# Substitutions in a minibinder against a Sulfurimonas beta-lactamase

A tyrosine, set among phenylalanines and lysines on a largely helical surface, marks the site studied here. The target was a beta-lactamase from Sulfurimonas, possibly a single domain of it, and the binder was a 75-residue minibinder. All structures and outcomes came from computational prediction, with nothing measured in a laboratory.

Target sequence: MRKIIYILSIMLFTTAHAYNMEDFEFYTEACKRNDYVSCSHLAIIYEENIIVKQDMKKAFNLYSKACGGDYAFACHNVAVTYSKSNNQALKDIALKFYDKACDGGYTESCIHLGRLHRDSHTLNRDYKKAKEYFAKACEGNNRLGCKEERILEESGY

Starting binder: GFDIMEELHKIAELARKSVKEAKTPGEKEAAKQRIRELAAEIKEKVRNNPDIDDEEREAYLIIVSLAADAAISKL

Computed backbone of the complex, before any changes:
Amino acid sequence: MRKIIYILSIMLFTTAHAYNMEDFEFYTEACKRNDYVSCSHLAIIYEENIIVKQDMKKAFNLYSKACGGDYAFACHNVAVTYSKSNNQALKDIALKFYDKACDGGYTESCIHLGRLHRDSHTLNRDYKKAKEYFAKACEGNNRLGCKEERILEESGY
Amino acid sequence: GFDIMEELHKIAELARKSVKEAKTPGEKEAAKQRIRELAAEIKEKVRNNPDIDDEEREAYLIIVSLAADAAISKL
């Protein structure tokens, strides 16, 4: 039992190879100094439940801080949190955070918005708007965005 | 306790109601102002709450501002 727990602890620590305890300490201090990229790394650490106990509220607060500093990835994660709500008004606000992330260069948000406008009945399907979001993704070197933009272009939008 | 998601919900609901109800440019501008006032009230709650630590306070003030801007942009 102790050896299994020890082995699992080592595997969790080493298989995370993106994050270890030194990373946690570094990102904690860097985030205090408004390194917004580091705030997002710290948020991920709190989500993963590997190095420290999971704290989704702290992760959200860290993403919120980083999004306020215009870090597009963090704005995407703020949008994801709102989109998971059972509250439709919060889901509608999520679209604005996805848009902020897309405009900031996080192309996965652009793809997400493009798909929503192409496919969703709740957004009154809008192929021209979908093409605009896919074009933004393509400008950011997202190959899927380029493909989806081309498909809509060839379809007459 | 203070619940940031509950407060953000208030902003979102006001925006949803405002989008549905405000038709004229004047009504839209009044709705934007109500959203700004609600955000200011929430921020004051955040600033005055002794149970919110400094890191939480900073994050909450930021996200309330961002949510208000997002809500206003819908109008």
């Amino acid at each position: 039992m102790r050896k299994i727990i020890y082995i699992l602890s080592i595997m969790l620590f080493t298989t995370a190879h993106a994050y270890n305890m030194e990373d946690f300490e570094f990102y904690t201090e860097a985030c205090k100094r408004n390194d917004y990229v580091s705030c997002s790394h710290l948020a991920i650490i709190y989500e993963e439940n590997i190095i420290v106990k999971q704290d989704m509220k702290k992760a959200f607060n860290l993403y919120s801080k980083a999004c306020g500093g215009d870090y597009a990835f963090a704005c995407h994660n703020v949008a994801v949190t709102y989109s998971k709500s059972n509250n439709q008004a919060l889901k509608d606000i999520a679209l604005k955070f996805y848009d902020k992330a897309c405009d900031g260069g996080y192309t996965e948000s652009c793809i997400h918005l493009g798909r929503l406008h192409r496919d969703s009945h709740t957004l009154n399907r809008d192929y021209k708007k979908a093409k605009e979001y896919f074009a933004k993704a393509c400008e950011g070197n997202n190959r899927l965005g380029c493909k989806e933009e081309r498909i809509l272009e060839e379809s007459g939008y | 306790g203070f619940d940031i998601m509950e407060e953000l919900h208030k902003i979102a609901e006001l925006a949803r109601k405002s989008v549905k109800e405000a038709k004229t440019p004047g009504e839209k501008e009044a709705a934007k102002q109500r959203i700004r006032e609600l955000a200011a009230e929430i921020k004051e709650k955040v600033r005055n709450n002794p149970d919110i630590d400094d890191e939480e306070r900073e994050a909450y003030l930021i996200i309330v501002s961002l949510a208000a801007d997002a809500a206003i942009s819908k109008l």

The binder met the target through its first and third helices. Each trial altered the current lead, meaning the best design so far.

## Trial 1: alanine 12 to valine

Binder Ala12, in the first helix, rested against target Ala89 and Leu90. According to the prediction, the valine variant bound far worse than the starting design. No reliable pose emerged, and the branched side chain was probably too large for this close approach.

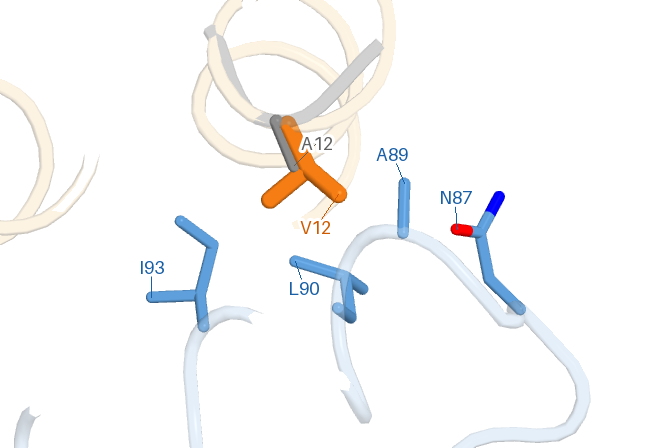
Alanine 12 (gray) to valine (orange), overlaid on the earlier pose, with target Asn87, Ala89, Leu90 and Ile93 (blue). Dashes in these pictures mark polar contacts in a single prediction; the description keeps to bonds found in a majority of the models.

## Trial 2: glutamate 58 to aspartate, alanine 71 to tryptophan

In the third helix, Glu58 formed a salt bridge with target Lys65, and Ala71 grazed target Ile93. In the model, these substitutions greatly weakened binding. The pose became uncertain, perhaps through aspartate's shorter reach or tryptophan's bulk.

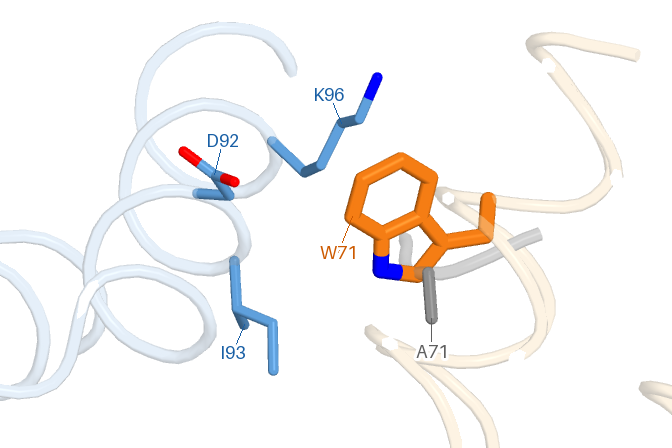
Alanine 71 to tryptophan, with target Asp92, Ile93 and Lys96.

## Trial 3: lysine 74 to tyrosine

Lys74, at the end of the third helix, paired with target Asp92 and lay against target Lys96. Tyrosine was a large predicted gain and became the current lead. It packed against both residues and hydrogen-bonded to the Asp92 backbone, while binder Ser73 gained a hydrogen bond to target Lys96. An uncharged side chain may have suited this neighboring lysine better than another positive charge.

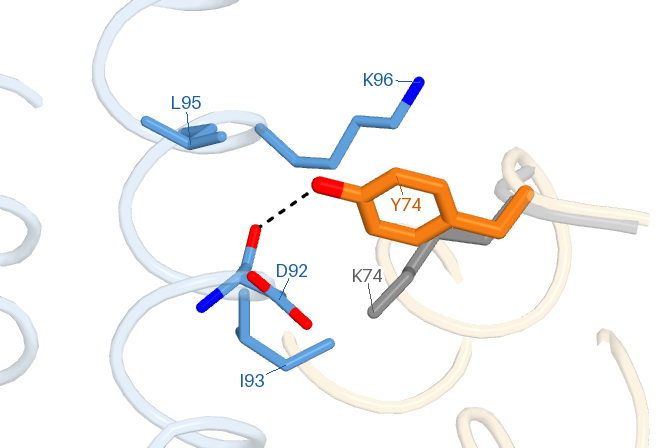
Lysine 74 to tyrosine, with target Asp92, Ile93, Leu95 and Lys96.

## Trial 4: isoleucine 4 to leucine

Ile4, early in the first helix, had no lasting contact with the target. The leucine variant was predicted to bind worse than the current lead. It only brushed target Phe60, and binder Glu13 lost a hydrogen bond to target Asn87. These contacts did not clearly explain the loss.

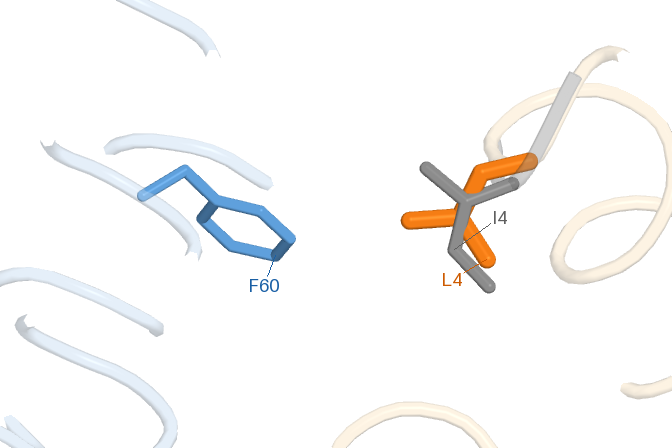
Isoleucine 4 to leucine, with target Phe60.

## Trial 5: glutamate 13 to histidine, isoleucine 63 to phenylalanine

Glu13 hydrogen-bonded to target Asn87 and touched Ala89, while Ile63 sat against target Phe60, Ser64 and Phe97. The pair sharply weakened modelled binding, leaving no dependable pose. Phenylalanine may have crowded the aromatic patch, but its effect could not be separated from that of histidine.

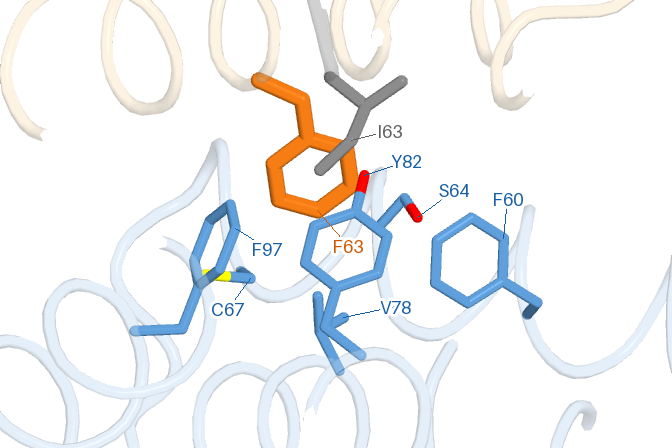
Isoleucine 63 to phenylalanine, with target Phe60, Ser64, Tyr82 and Phe97.

## Trial 6: glutamate 55 to aspartate, isoleucine 62 to leucine

In the third helix, Glu55 formed a salt bridge with target Lys58, and Ile62 lay along target Lys65. These substitutions were a large predicted loss. Both preserved side-chain chemistry, but no convincing pose remained to show which change of shape mattered.

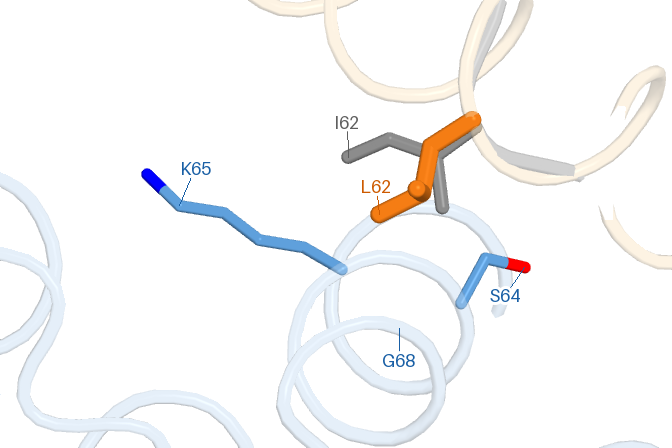
Isoleucine 62 to leucine, with target Ser64, Lys65 and Gly68.

## Trial 7: leucine 66 to methionine, alanine 70 to lysine

Leu66 packed against target Cys67 and Phe97, and Ala70 against target Ile93 and Lys96. According to the prediction, the variant bound far worse than the current lead. Its placement was uncertain. A long, positive side chain beside target Lys96 was a plausible cause, although methionine may have contributed.

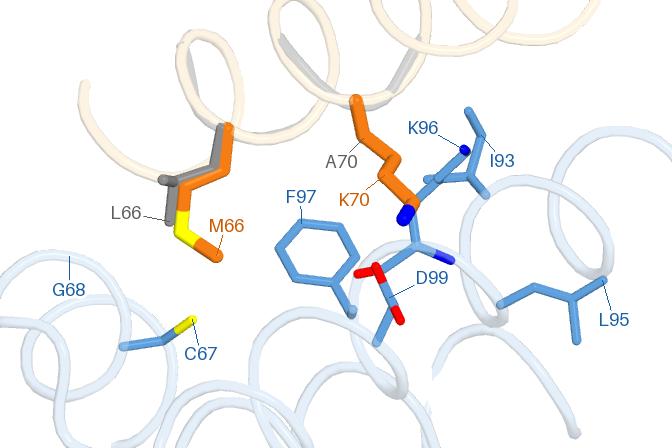
Leucine 66 to methionine and alanine 70 to lysine, overlaid on the earlier pose, with target Cys67, Ile93, Lys96 and Phe97.

## Trial 8: arginine 16 to tyrosine, glutamate 55 to aspartate, tyrosine 74 to leucine

Arg16, in the first helix, touched target Gln88 and Ala89. Glu55 paired with target Lys58, and Tyr74 engaged target Asp92 and Lys96. Together the substitutions strengthened computed binding, and all were carried forward.

Binder Tyr16 kept arginine's partners, Asp55 lost the salt bridge, and Leu74 retained only target Lys96. Fewer contacts could not readily explain the gain, and no single substitution could be credited. The tolerance of Asp55 did cast suspicion on Leu62 in trial 6.

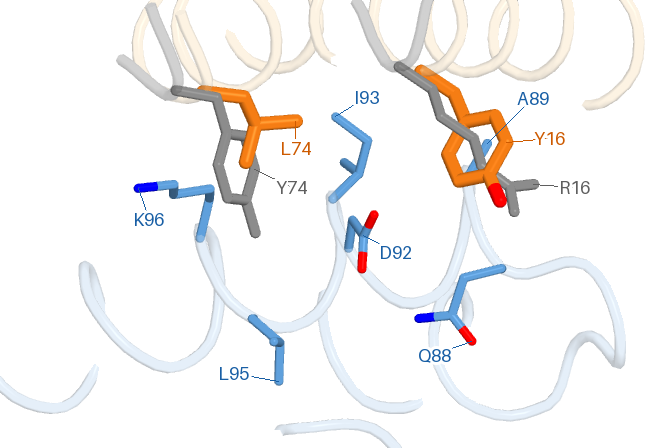
Tyrosine 74 to leucine and arginine 16 to tyrosine, with target Gln88, Ala89, Asp92 and Lys96.

## Trial 9: histidine 9 to alanine, alanine 67 to methionine

His9, in the first helix, hydrogen-bonded to target Asn87. Ala67, midway along the third, scarcely reached target Tyr82, Ile93 and Phe97. The pair was a predicted gain and became the current lead. Binder Ala9 rested on target Leu90, and Met67 packed against target Tyr82 and Ile93. Methionine plausibly filled a hydrophobic hollow, though the smaller residue at position 9 may also have helped.

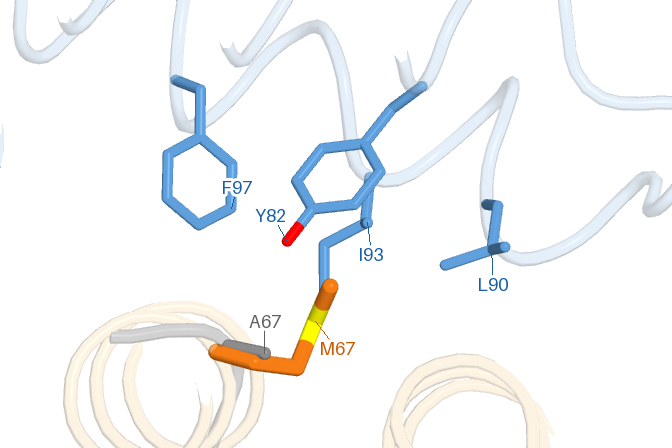
Alanine 67 to methionine, with target Tyr82, Leu90, Ile93 and Phe97.

## Trial 10: arginine 47 to glutamate, proline 50 to glutamate, alanine 59 to serine

Arg47 in the second helix and Pro50 in a loop made no steady target contact, whereas Ala59 touched target Asn61. The variant was predicted to bind much like the current lead, which was retained. Neither glutamate engaged the target, and serine kept alanine's contact.

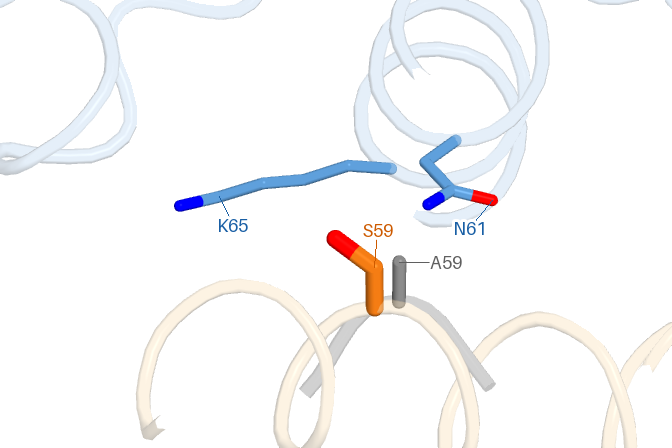
Alanine 59 to serine, with target Asn61 and Lys65.

## Trial 11: alanine 59 to serine

Ala59, the third-helix neighbor of target Asn61, was now replaced alone. Serine left modelled binding essentially unchanged and was not kept. It touched the same asparagine, suggesting room for either small side chain.

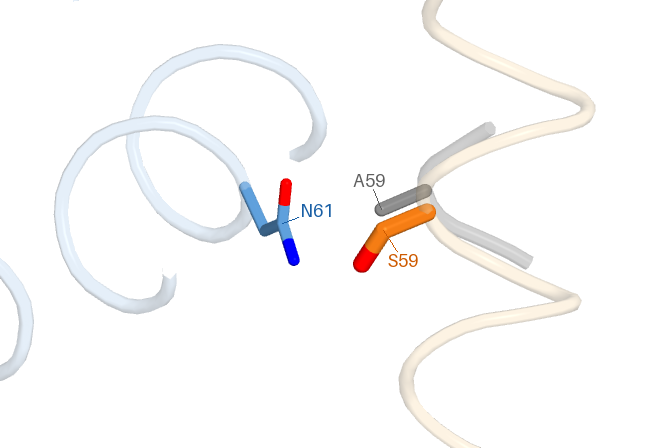
Alanine 59 to serine, with target Asn61.

## Trial 12: methionine 67 to leucine

Met67 lay against target Tyr82 and Ile93. Leucine was neutral for predicted binding, so methionine stayed. Leucine also reached target Leu90 and Phe97, but binder Met5 and Ala12 gave up contacts elsewhere. Either medium-sized hydrophobic residue appeared to fit.

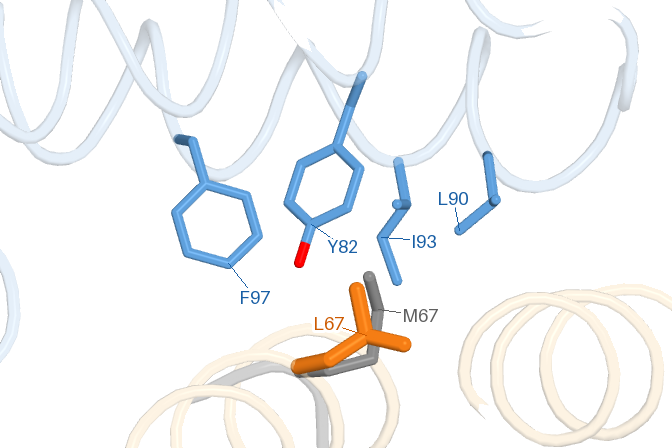
Methionine 67 to leucine, with target Tyr82, Leu90, Ile93 and Phe97.

## Trial 13: leucine 8 to lysine, alanine 9 to proline, serine 73 to valine

Leu8 packed against target Phe60 and Tyr82, Ala9 touched target Leu90, and Ser73 hydrogen-bonded to target Lys96. According to the prediction, the variant bound far worse than the current lead. Binder Lys8 and Pro9 made only glancing contacts, Met5 left the aromatic patch, and Val73 touched target Lys96 without the hydrogen bond. A charge against aromatic rings and a proline within a helix were both likely liabilities.

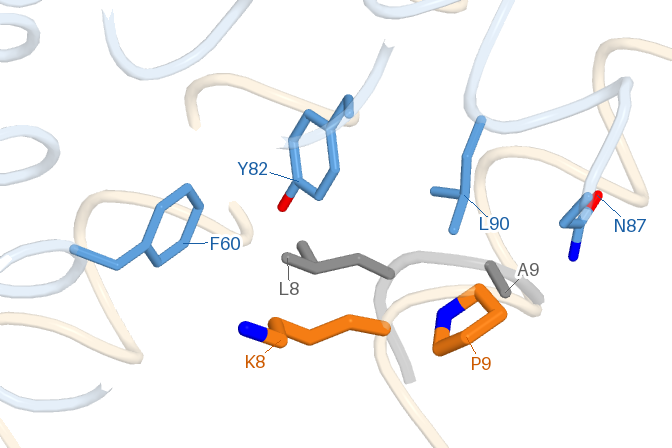
Leucine 8 to lysine and alanine 9 to proline, with target Phe60, Tyr82, Asn87 and Leu90.

## Trial 14: glutamate 13 to tyrosine, isoleucine 62 to valine, isoleucine 63 to histidine

Glu13 engaged target Asn87 and Ala89, Ile62 touched target Lys65, and Ile63 met target Phe60 and Ser64. The substitutions left computed binding about the same and were not adopted. Binder Tyr13 and Val62 made only light contact, but His63 hydrogen-bonded to target Ser64 and Tyr82. These bonds may have offset the lost packing.

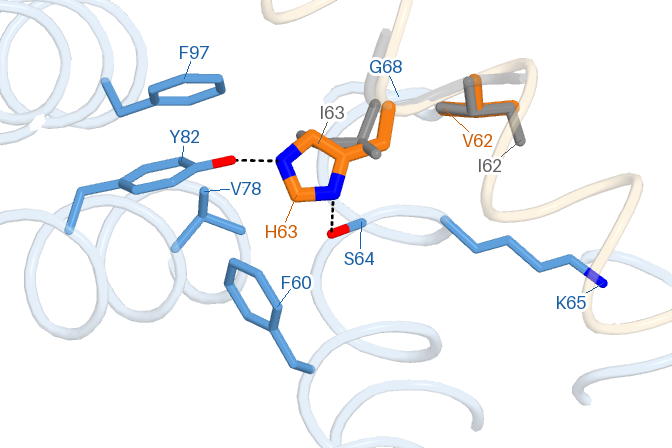
Isoleucine 63 to histidine and isoleucine 62 to valine, with target Phe60, Ser64, Lys65 and Tyr82.

## Trial 15: arginine 47 to glutamate, tyrosine 60 to glutamine

Arg47 had no steady target partner, while binder Tyr60, in the third helix, hydrogen-bonded to target Lys57. The pair was neutral in the prediction, and the current lead stood. Glu47 also lacked a partner, and Gln60 merely grazed target Asn61, suggesting that the lost bond was dispensable.

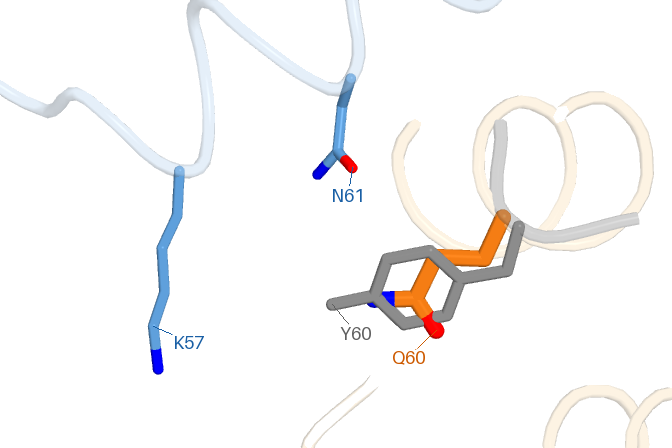
Tyrosine 60 to glutamine, with target Lys57 and Asn61.

## Trial 16: glutamate 13 to glutamine, methionine 67 to tryptophan

Glu13 hydrogen-bonded to target Asn87, and Met67 packed against target Tyr82 and Ile93. The variant was predicted to bind far worse than the current lead. Gln13 lost the bond. Trp67 added target Leu90 and Phe97, but binder Tyr16 lost its hold on target Asp92. Because Glu13 had been replaced without net loss in trial 14, crowding by tryptophan seemed the likelier cause.

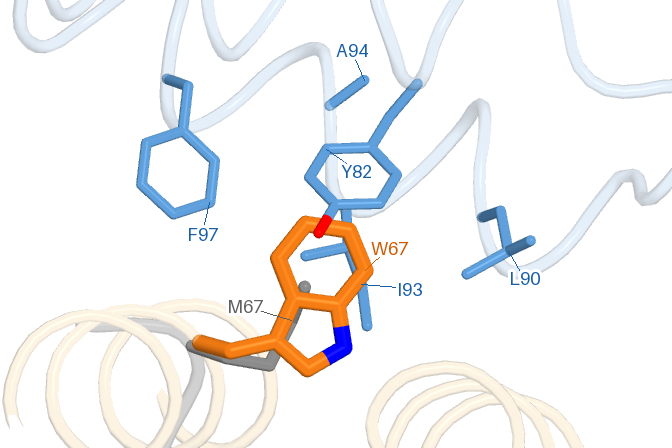
Methionine 67 to tryptophan, with target Tyr82, Leu90, Ile93 and Phe97.

## Trial 17: tyrosine 16 to histidine

In the current lead, Tyr16 packed against target Ala89, Asp92 and Ile93 and hydrogen-bonded to the backbone of the latter two. Histidine left modelled binding much as it was and was not kept. It still touched Ala89 and hydrogen-bonded to Asp92, so either polar ring apparently served.

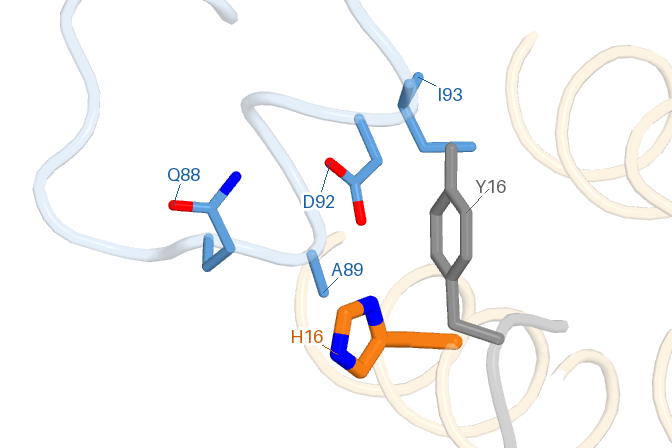
Tyrosine 16 to histidine, with target Gln88, Ala89, Asp92 and Ile93.

## The resulting design

The best design came from trial 9 and differed from the start by Ala9, Tyr16, Asp55, Met67 and Leu74. It had a confidently modelled interface and was predicted to bind far better than the starting binder.

Final binder: GFDIMEELAKIAELAYKSVKEAKTPGEKEAAKQRIRELAAEIKEKVRNNPDIDDDEREAYLIIVSLMADAAISLL

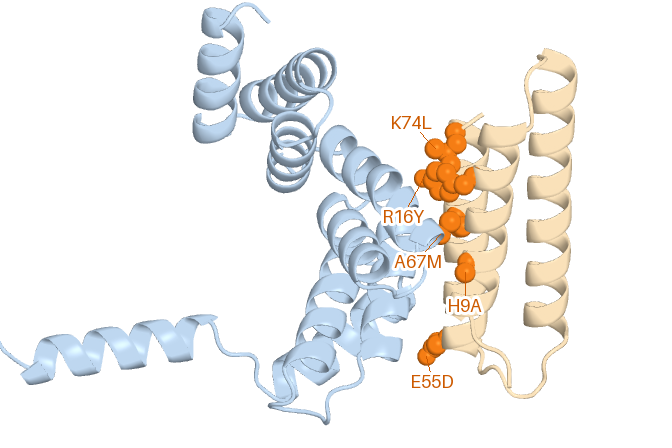
The final complex, with the target pale blue, the binder pale orange and side chains that differ from the start as orange spheres.

## What this target wants from a binder

The predictions favored hydrophobic side chains of moderate size over target Phe60, Tyr82, Ile93 and Phe97, supplied by binder Met5, Leu8, Ile63, Leu66 and methionine or leucine at 67. They favored alanine at binder positions 9, 12 and 70, where the helices approached the target closely. Around the rim, they favored tyrosine or histidine at 16 and uncharged tyrosine or leucine at 74, and retained binder Glu58 and Ile62 against target Lys65. Binder positions 47, 50, 59 and 60 appeared tolerant.

The clearest substitution to avoid was valine at binder position 12, and leucine at 4 also lowered predicted binding. On weaker evidence from combined substitutions, the predictions disfavored tryptophan at 67 or 71, phenylalanine at 63, leucine at 62, lysine at 8 or 70, and proline at 9.